Nanobody variants against a DNA-binding protein from Actinomycetota

Target, a DNA-binding protein from Actinomycetota: MMPLYYAIVKHFMDGGKHCAEDVIDALKPDYGGYKLLTRKDVEEALATAKENGLLDEVDYGLDGEGGLRVFFQVTDFGRDMIERYIGKYENPK

Starting nanobody, numbered sequentially along the chain: EVQLVESGGGVVQPGGSLRLSCAASGFTFSDYDMSWVRQAPGKGPEWVSYISEDSSYIRYADSVKGRFTISRDNSKNTLYLQMNSLRPEDTALYYCAKPNVSDGYIRWDLSSQGTLVTVSS

The two are predicted to dock like this:
């Protein structure tokens, strides 16, 4: 089974700009029972992916409570790394 | 035990050059892609460069492209970073990093001490 972190970053392979809430909404059908599928934990995963060079911060907004909402997009390096490492998960032998 | 030991840092003037080395032990170095990651004072880690196990795939962050060159010598278990045309914004603690894919993360393991590069007039 694909780990939640890989599913989070793989969602960005569509080339779109996504915030944590977009990712949560997209993953609920498959991961809705995961207690780590929260805004806090997804935001931490996205920040980690940015620090690792996989995603860029590309836009900003406000949520309904006045908190900062950050939008990310996959980098060319990130696309290559996701294909390189997630391919191993999809073909475990 | 996995060990990565960086060296070659120092103080240089803007426009100067440094060559960093990373001595690896405790794992089969030639099986692993490697990265350089840096951390400037008061900032989070920043990925700098990546090289595949056989050196056939090499990438750089835009901020260093054309100035830095990553290389490796698998017979010596050593990773290198040649840094030219250094700028004050290159000042950071530099780490070599092995990919860590445990716990479902694709991340660079920064368990070493790093080597400090200071670019200052």
């Amino acid at each position: 089974m694909m780990p939640l972190y890989y599913a989070i970053v793989k969602h960005f392979m569509d080339g779109g700009k996504h915030c944590a809430e977009d990712v949560i909404d997209a993953l609920k059908p498959d991961y809705g029972g995961y207690k780590l599928l929260t805004r806090k934990d997804v935001e931490e995963a996205l920040a980690t992916a940015k620090e690792n060079g996989l995603l860029d911060e590309v836009d900003y907004g406000l949520d309904g409570e006045g908190g900062l909402r950050v939008f990310f997009q996959v980098t060319d390096f990130g696309r290559d790394m996701i294909e390189r490492y997630i391919g191993k998960y999809e073909n475990p032998k | 035990e996995v060990q990565l030991v960086e060296s070659g840092g120092g103080v240089v003037q803007p426009g100067g050059s440094l060559r960093l080395s990373c001595a690896a032990s405790g794992f089969t170095f030639s099986d692993y892609d490697m990265s350089w990651v840096r951390q400037a004072p008061g900032k989070g880690p920043e990925w700098v460069s990546y090289i595949s196990e056989d050196s056939s795939y090499i990438r750089y962050a835009d901020s260093v492209k054309g100035r830095f060159t990553i290389s490796r010598d698998n017979s010596k278990n050593t990773l290198y970073l040649q840094m030219n045309s250094l700028r004050p914004e290159d000042t950071a603690l530099y780490y070599c990093a092995k990919p860590n894919v445990s716990d479902g993360y694709i991340r660079w393991d920064l368990s070493s001490q790093g080597t400090l590069v200071t670019v200052s007039s």

All structures and binding effects described here are computed, not measured.

Variant 1. Under I106D, predicted binding to the target is worse. The binder's Ile106 lies against the target's Tyr6 and Tyr85 and makes a backbone hydrogen bond to its Asn52. With aspartate, the nanobody cannot be placed reliably. The likely cost is putting a charge, which prefers water, among aromatic rings. The starting sequence remains the working design.

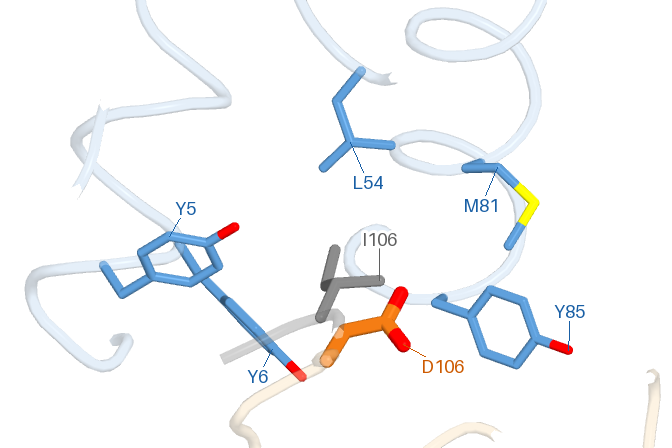
I106D, with the old side chain in gray, the new one in orange, and target residues Tyr5, Tyr6, Leu54, Met81 and Tyr85 in blue. Only one of the repeated predictions is pictured each time, with dashes for its possible hydrogen bonds; a bond that most other predictions lack is treated as absent in the text.

Variant 2. The computed verdict on V101Y is weaker binding. Val101 of the binder rests on the target's Tyr85, and the tyrosine variant has no dependable binding geometry. A large ring may not fit where the compact valine sits, and valine stays.

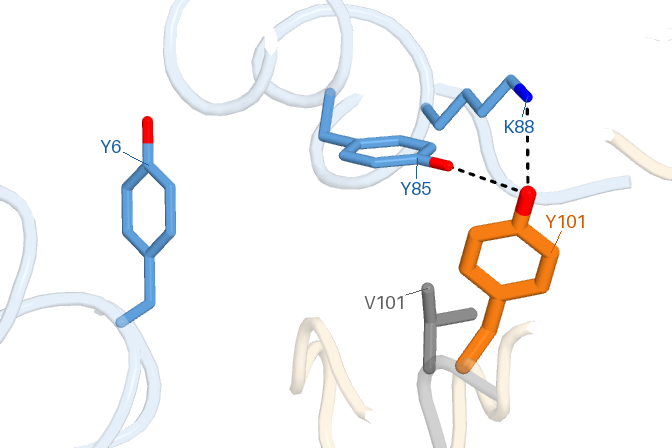
V101Y beside target residues Tyr6, Tyr85 and Lys88.

Variant 3. D33Y is a predicted impairment on this target. The binder's Asp33 forms a salt bridge with the target's Arg84 and a hydrogen bond to the adjacent Tyr85. The variant's placement is uncertain, but a neutral tyrosine cannot keep the salt bridge, which plausibly explains the loss. Asp33 is kept.

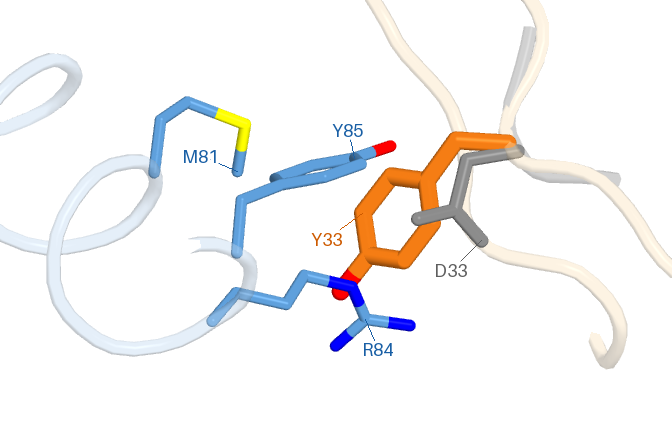
D33Y laid onto the working design's pose, with target residues Met81, Arg84 and Tyr85.

Variant 4. Y105L appears, in the prediction, to leave binding about the same. Tyr105 of the binder touches the target's Tyr5 and Thr48, while leucine keeps only Tyr5. This suggests that neither the ring nor the Thr48 contact is essential. With nothing gained, the working design retains tyrosine.

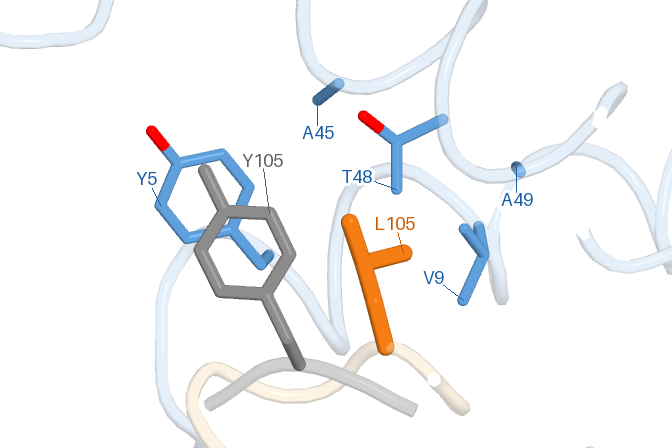
Y105L among target residues Tyr5, Val9, Ala45, Thr48 and Ala49.

Variant 5. Should Y57L be adopted, the target is expected to be held far more tightly. The binder's Tyr57 hydrogen-bonds to the target's Asp80 and leans on both Asp80 and Met81, whereas leucine merely sits against Asp80. Elsewhere, backbone hydrogen bonds appear from binder Tyr105 to target Tyr6 and from binder Trp108 to target Asn52, while binder Ile106 loses its own to Asn52. The binder's Asp62 also comes near the like-charged Asp56 of the target. The local contacts do not explain so large a gain; perhaps the smaller side chain lets the whole nanobody seat better. Leu57 enters the working design.

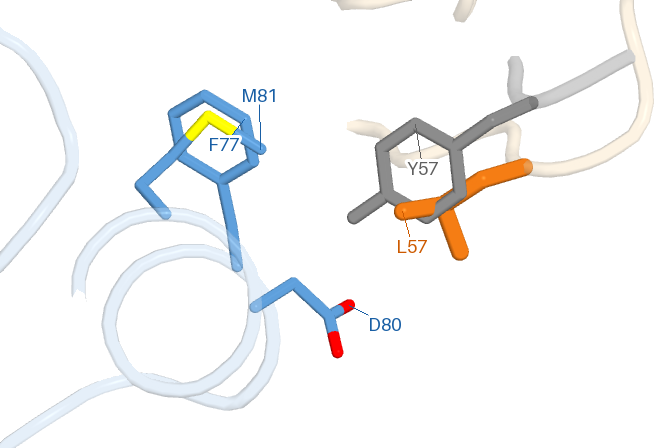
Y57L next to target residues Phe77, Asp80 and Met81.

Variant 6. Under R107V, modelled binding is far worse. The binder's Arg107 only grazes the target's Thr48 and Asn52, and valine makes fuller contact with Asn52. Binder Ile106 also gains contact with target Met81, but the backbone hydrogen bond from binder Tyr105 to target Tyr6 is lost. Since both neighbours are affected, arginine may matter mainly for the shape of this loop, the nanobody's CDR3. It stays.

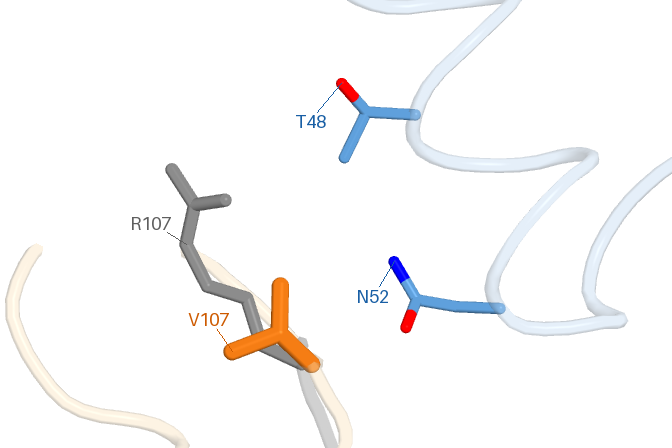
R107V with target residues Thr48 and Asn52.

Variant 7. For R59G, the predicted verdict is much weaker binding. Arg59 of the binder lies against the target's Phe77 and forms a salt bridge with Asp80 on the same helix. Glycine has no side chain to do either job, which is probably why no convincing complex emerges. The substitution is dropped.

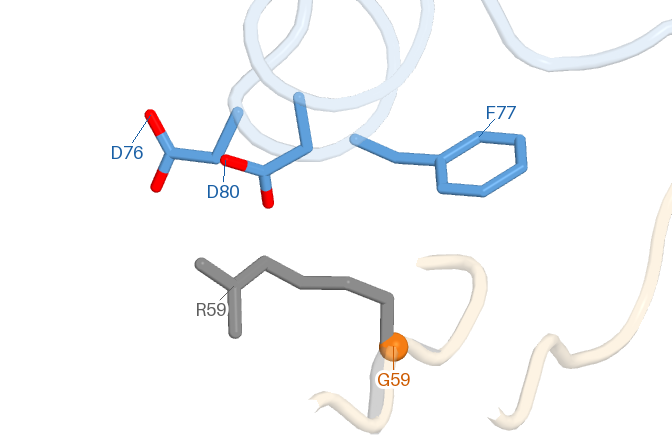
R59G laid onto the working design's pose, with target residues Asp76, Phe77 and Asp80.

Variant 8. I106Q comes out as a large computed impairment. In the present working design, Ile106 nestles against the target's Leu54, Tyr85 and Ile86. With glutamine, the binding mode is undefined. Taken with aspartate, this suggests that the hydrophobic patch disfavors polar side chains even when they are uncharged. Glutamine is not carried forward.

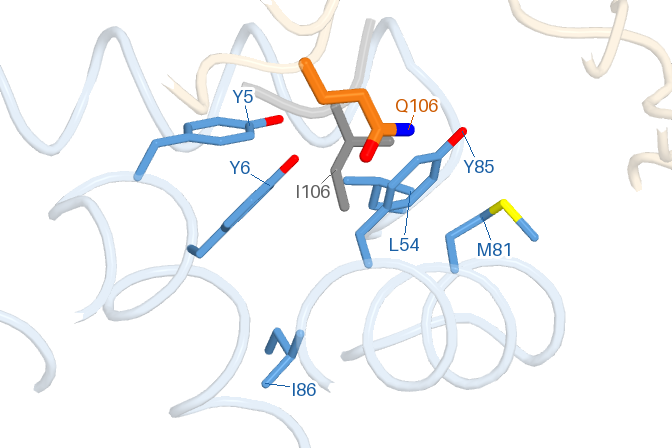
I106Q among target residues Tyr5, Tyr6, Leu54, Met81, Tyr85 and Ile86.

Variant 9. I106F appears to improve predicted binding. Phenylalanine keeps isoleucine's contacts with the target's Leu54 and Tyr85 and trades Ile86 for Met81, and binder Pro45 gains contact with target Glu51. In exchange, the binder loses the packing of Asp33 on target Arg84 and of Trp108 on target Met81, along with the backbone hydrogen bond from Val101 to target Tyr6. The broad nonpolar ring presumably fills the patch well enough to outweigh those losses. Phe106 joins Leu57 in the working design.

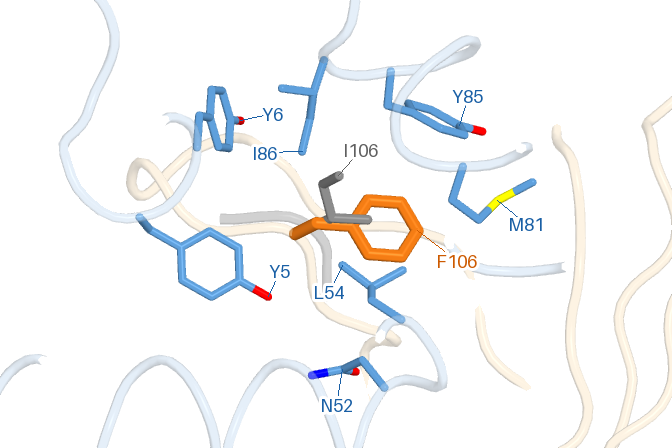
I106F among target residues Tyr5, Tyr6, Asn52, Leu54, Met81, Tyr85 and Ile86.

Variant 10. Should F106V be adopted, the expected hold on the target is far weaker. Valine gives up the ring's packing against the target's Leu54, Met81 and Tyr85 and makes only a backbone hydrogen bond to Asn52. Binder Pro99 also loses touch with target Tyr85. Being nonpolar seems insufficient here without the size to span the patch, so Phe106 stays.

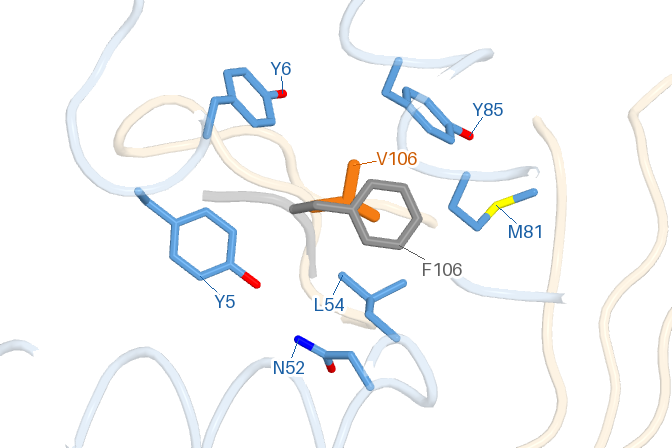
F106V with target residues Tyr5, Tyr6, Asn52, Leu54, Met81 and Tyr85.

Variant 11. Under G104A, computed binding is worse. The binder's Gly104 skims the target's Pro3, Tyr5 and Tyr6, and alanine brushes just Pro3 and Tyr5. The binder actually gains hydrogen bonds: Asp103 to target Tyr89, and backbone bonds from Ser102 to target Tyr6 and from Phe106 to target Asn52. These contacts do not account for the decline. The loop may need a backbone conformation that glycine adopts most easily, and Gly104 is retained.

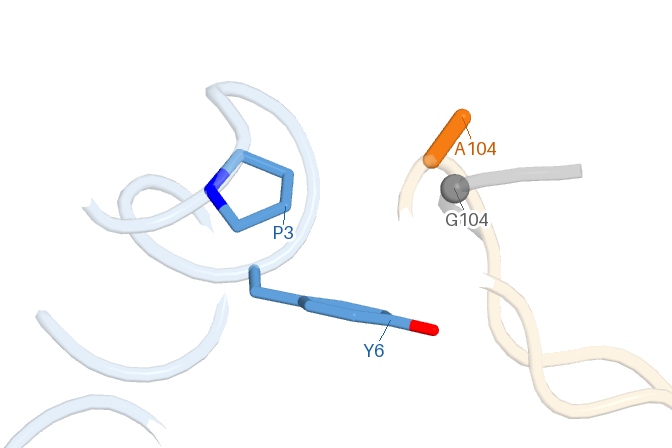
G104A near target residues Pro3 and Tyr6.

Variant 12. The modelled verdict on R59Q is weaker binding. Glutamine still rests on the target's Phe77, but arginine's salt bridge to Asp80 becomes a hydrogen bond. Binder Val101 regains its backbone hydrogen bond to target Tyr6. Glutamine probably falls short because it surrenders the charge pairing without adding any packing. The working design is unchanged.

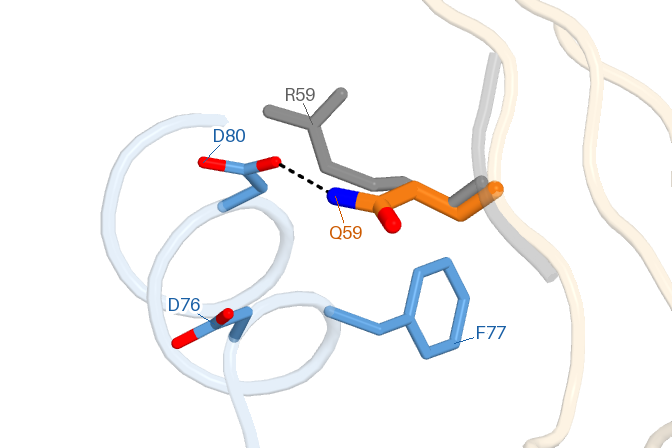
R59Q beside target residues Asp76, Phe77 and Asp80.

Variant 13. P99F is a severe predicted impairment. Both proline and phenylalanine at this binder position contact the target's Tyr85. Further along the loop, the backbone hydrogen bond to target Asn52 passes from binder Trp108 to Phe106. That shift hints that the compact, rigid proline helps position the loop, and Pro99 is kept.

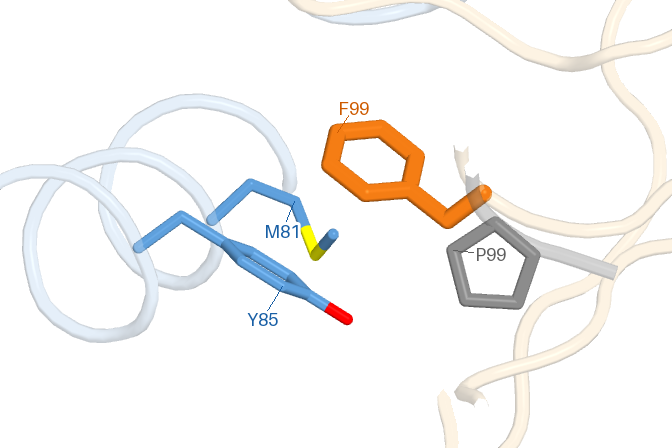
P99F with target residues Met81 and Tyr85.

Variant 14. G104N appears to impair modelled binding greatly. Like glycine, asparagine makes only glancing contact with the target's Pro3, Tyr5 and Tyr6, while binder Phe106 picks up a backbone hydrogen bond to target Asn52. Again the contacts offer no explanation, which leaves loop geometry or lack of room as possible causes. Glycine stays.

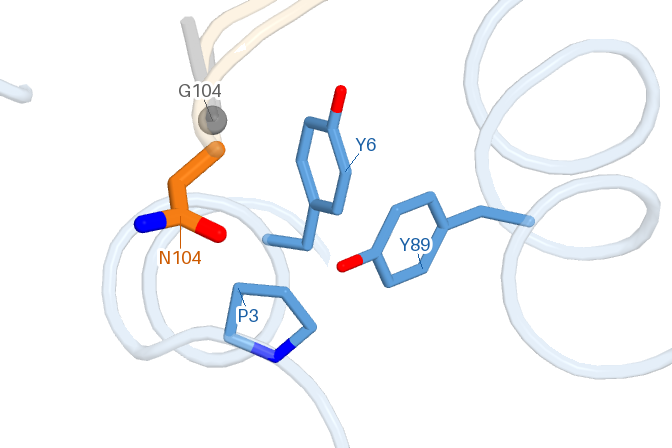
G104N near target residues Pro3, Tyr6 and Tyr89.

Variant 15. Should G104M be adopted, the target is predicted to be held far more weakly. Methionine loses glycine's light touch on the target's Pro3 and Tyr6 and just brushes Tyr5 and Leu36. Small, polar and long hydrophobic replacements all do worse, the larger ones most of all, so the loop seems to be best served by no side chain here. Gly104 remains.

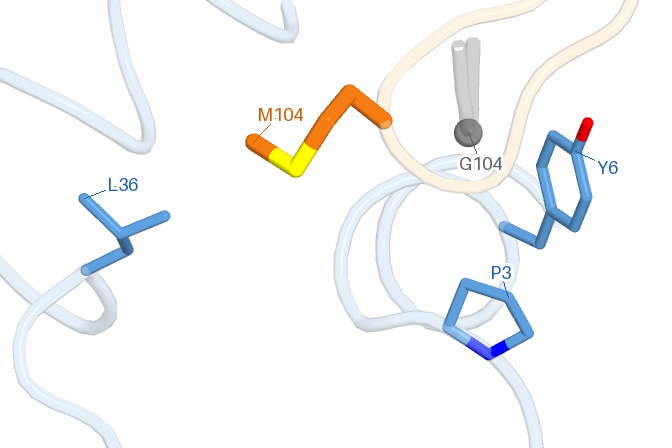
G104M near target residues Pro3, Tyr6 and Leu36.

Variant 16. Under R59Y, predicted binding is better. Where arginine offers contact with the target's Phe77 and a salt bridge to Asp80, tyrosine lies across Asp76, Phe77 and Asp80 and hydrogen-bonds to Asp80. The backbone hydrogen bond from binder Val101 to target Tyr6 also returns. Because the glutamine variant has those same hydrogen bonds and does worse, the ring's broader packing on the helix is the likely advantage, and a positive charge looks dispensable. Tyr59 enters the working design.

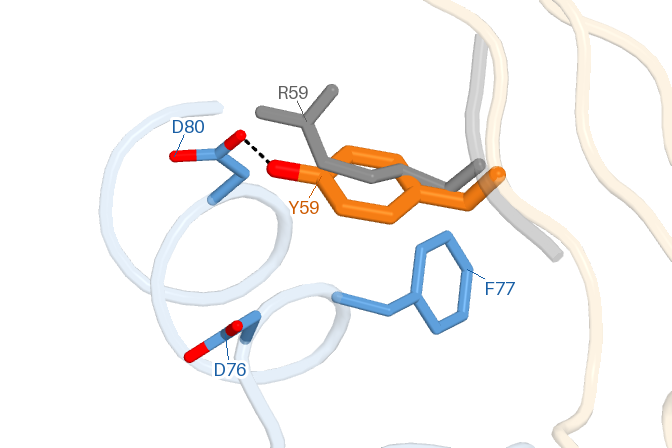
R59Y beside target residues Asp76, Phe77 and Asp80.

Variant 17. For F106I, the computed verdict is much weaker binding. Isoleucine keeps the target's Leu54 and Tyr85 and adds Tyr5, Tyr6 and Ile86, but loses Met81. Touching more residues need not mean fitting better, and the ring's shape and its contact with Met81 may be what matter. Phe106 is retained.

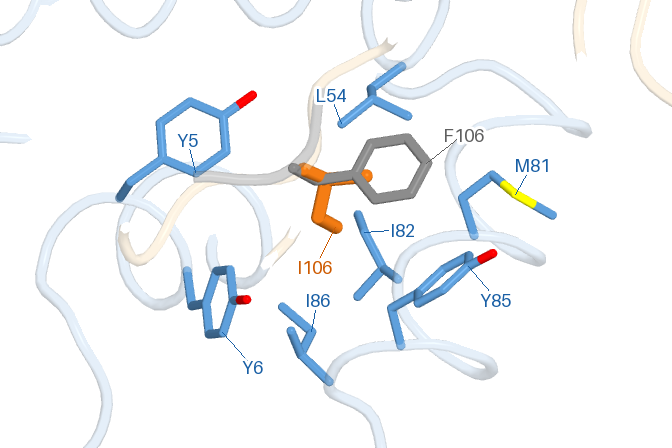
F106I among target residues Tyr5, Tyr6, Leu54, Met81, Ile82, Tyr85 and Ile86.

Variant 18. P99N registers as a large predicted impairment. The binder's Pro99 sits against the target's Tyr85, and with asparagine no trustworthy arrangement of the complex is found. Since an aromatic and a polar replacement both fare badly, proline's shape and backbone restraint are probably what this position needs. Pro99 stays.

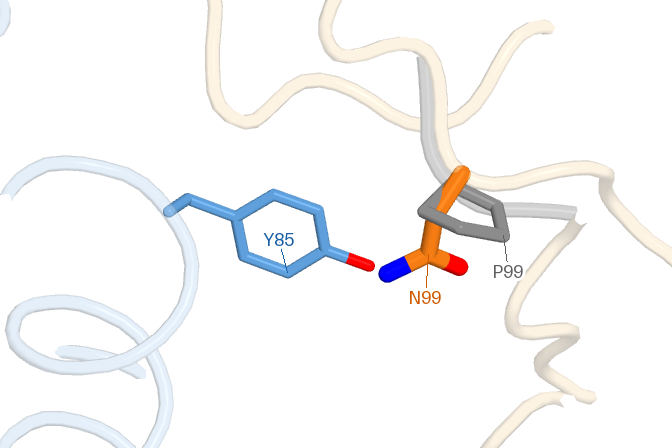
P99N with target residue Tyr85.

The best design overall carries Y57L, R59Y and I106F. It is predicted to bind far better than the starting nanobody, and its interface is modelled with confidence.

Its sequence is: EVQLVESGGGVVQPGGSLRLSCAASGFTFSDYDMSWVRQAPGKGPEWVSYISEDSSLIYYADSVKGRFTISRDNSKNTLYLQMNSLRPEDTALYYCAKPNVSDGYFRWDLSSQGTLVTVSS

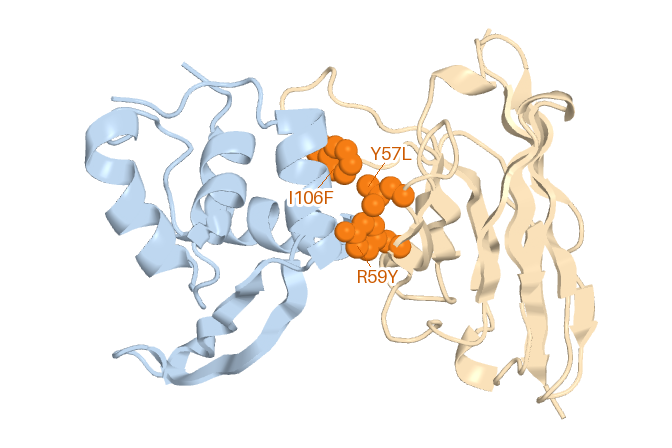
The whole final complex, with the target in pale blue, the binder in pale orange, and the side chains changed by Y57L, R59Y and I106F as orange spheres.

The predictions favor a binder that covers the target's helical face from Asp76 to Tyr85. On the binder, this means phenylalanine at 106 against target Leu54, Met81 and Tyr85, tyrosine at 59 to lie along the helix and hydrogen-bond to Asp80, and leucine in preference to the bulkier tyrosine at 57. The binder's acidic Asp33 and Glu53 pair with target Arg84, its Trp47, Tyr50 and Trp108 gather around target Phe77, and the tryptophans also hydrogen-bond to target Glu51 and Asn52. Of these supporting residues, only Asp33 is tested by substitution.

In the binder's CDR3, the predictions favor keeping Pro99, Val101, Gly104 and Arg107, probably in part for loop shape, while position 105 accepts either tyrosine or leucine. They disfavor polar or smaller aliphatic residues at 106, glycine or glutamine at 59, bulky rings at 33, 99 and 101, and every side chain tried at 104.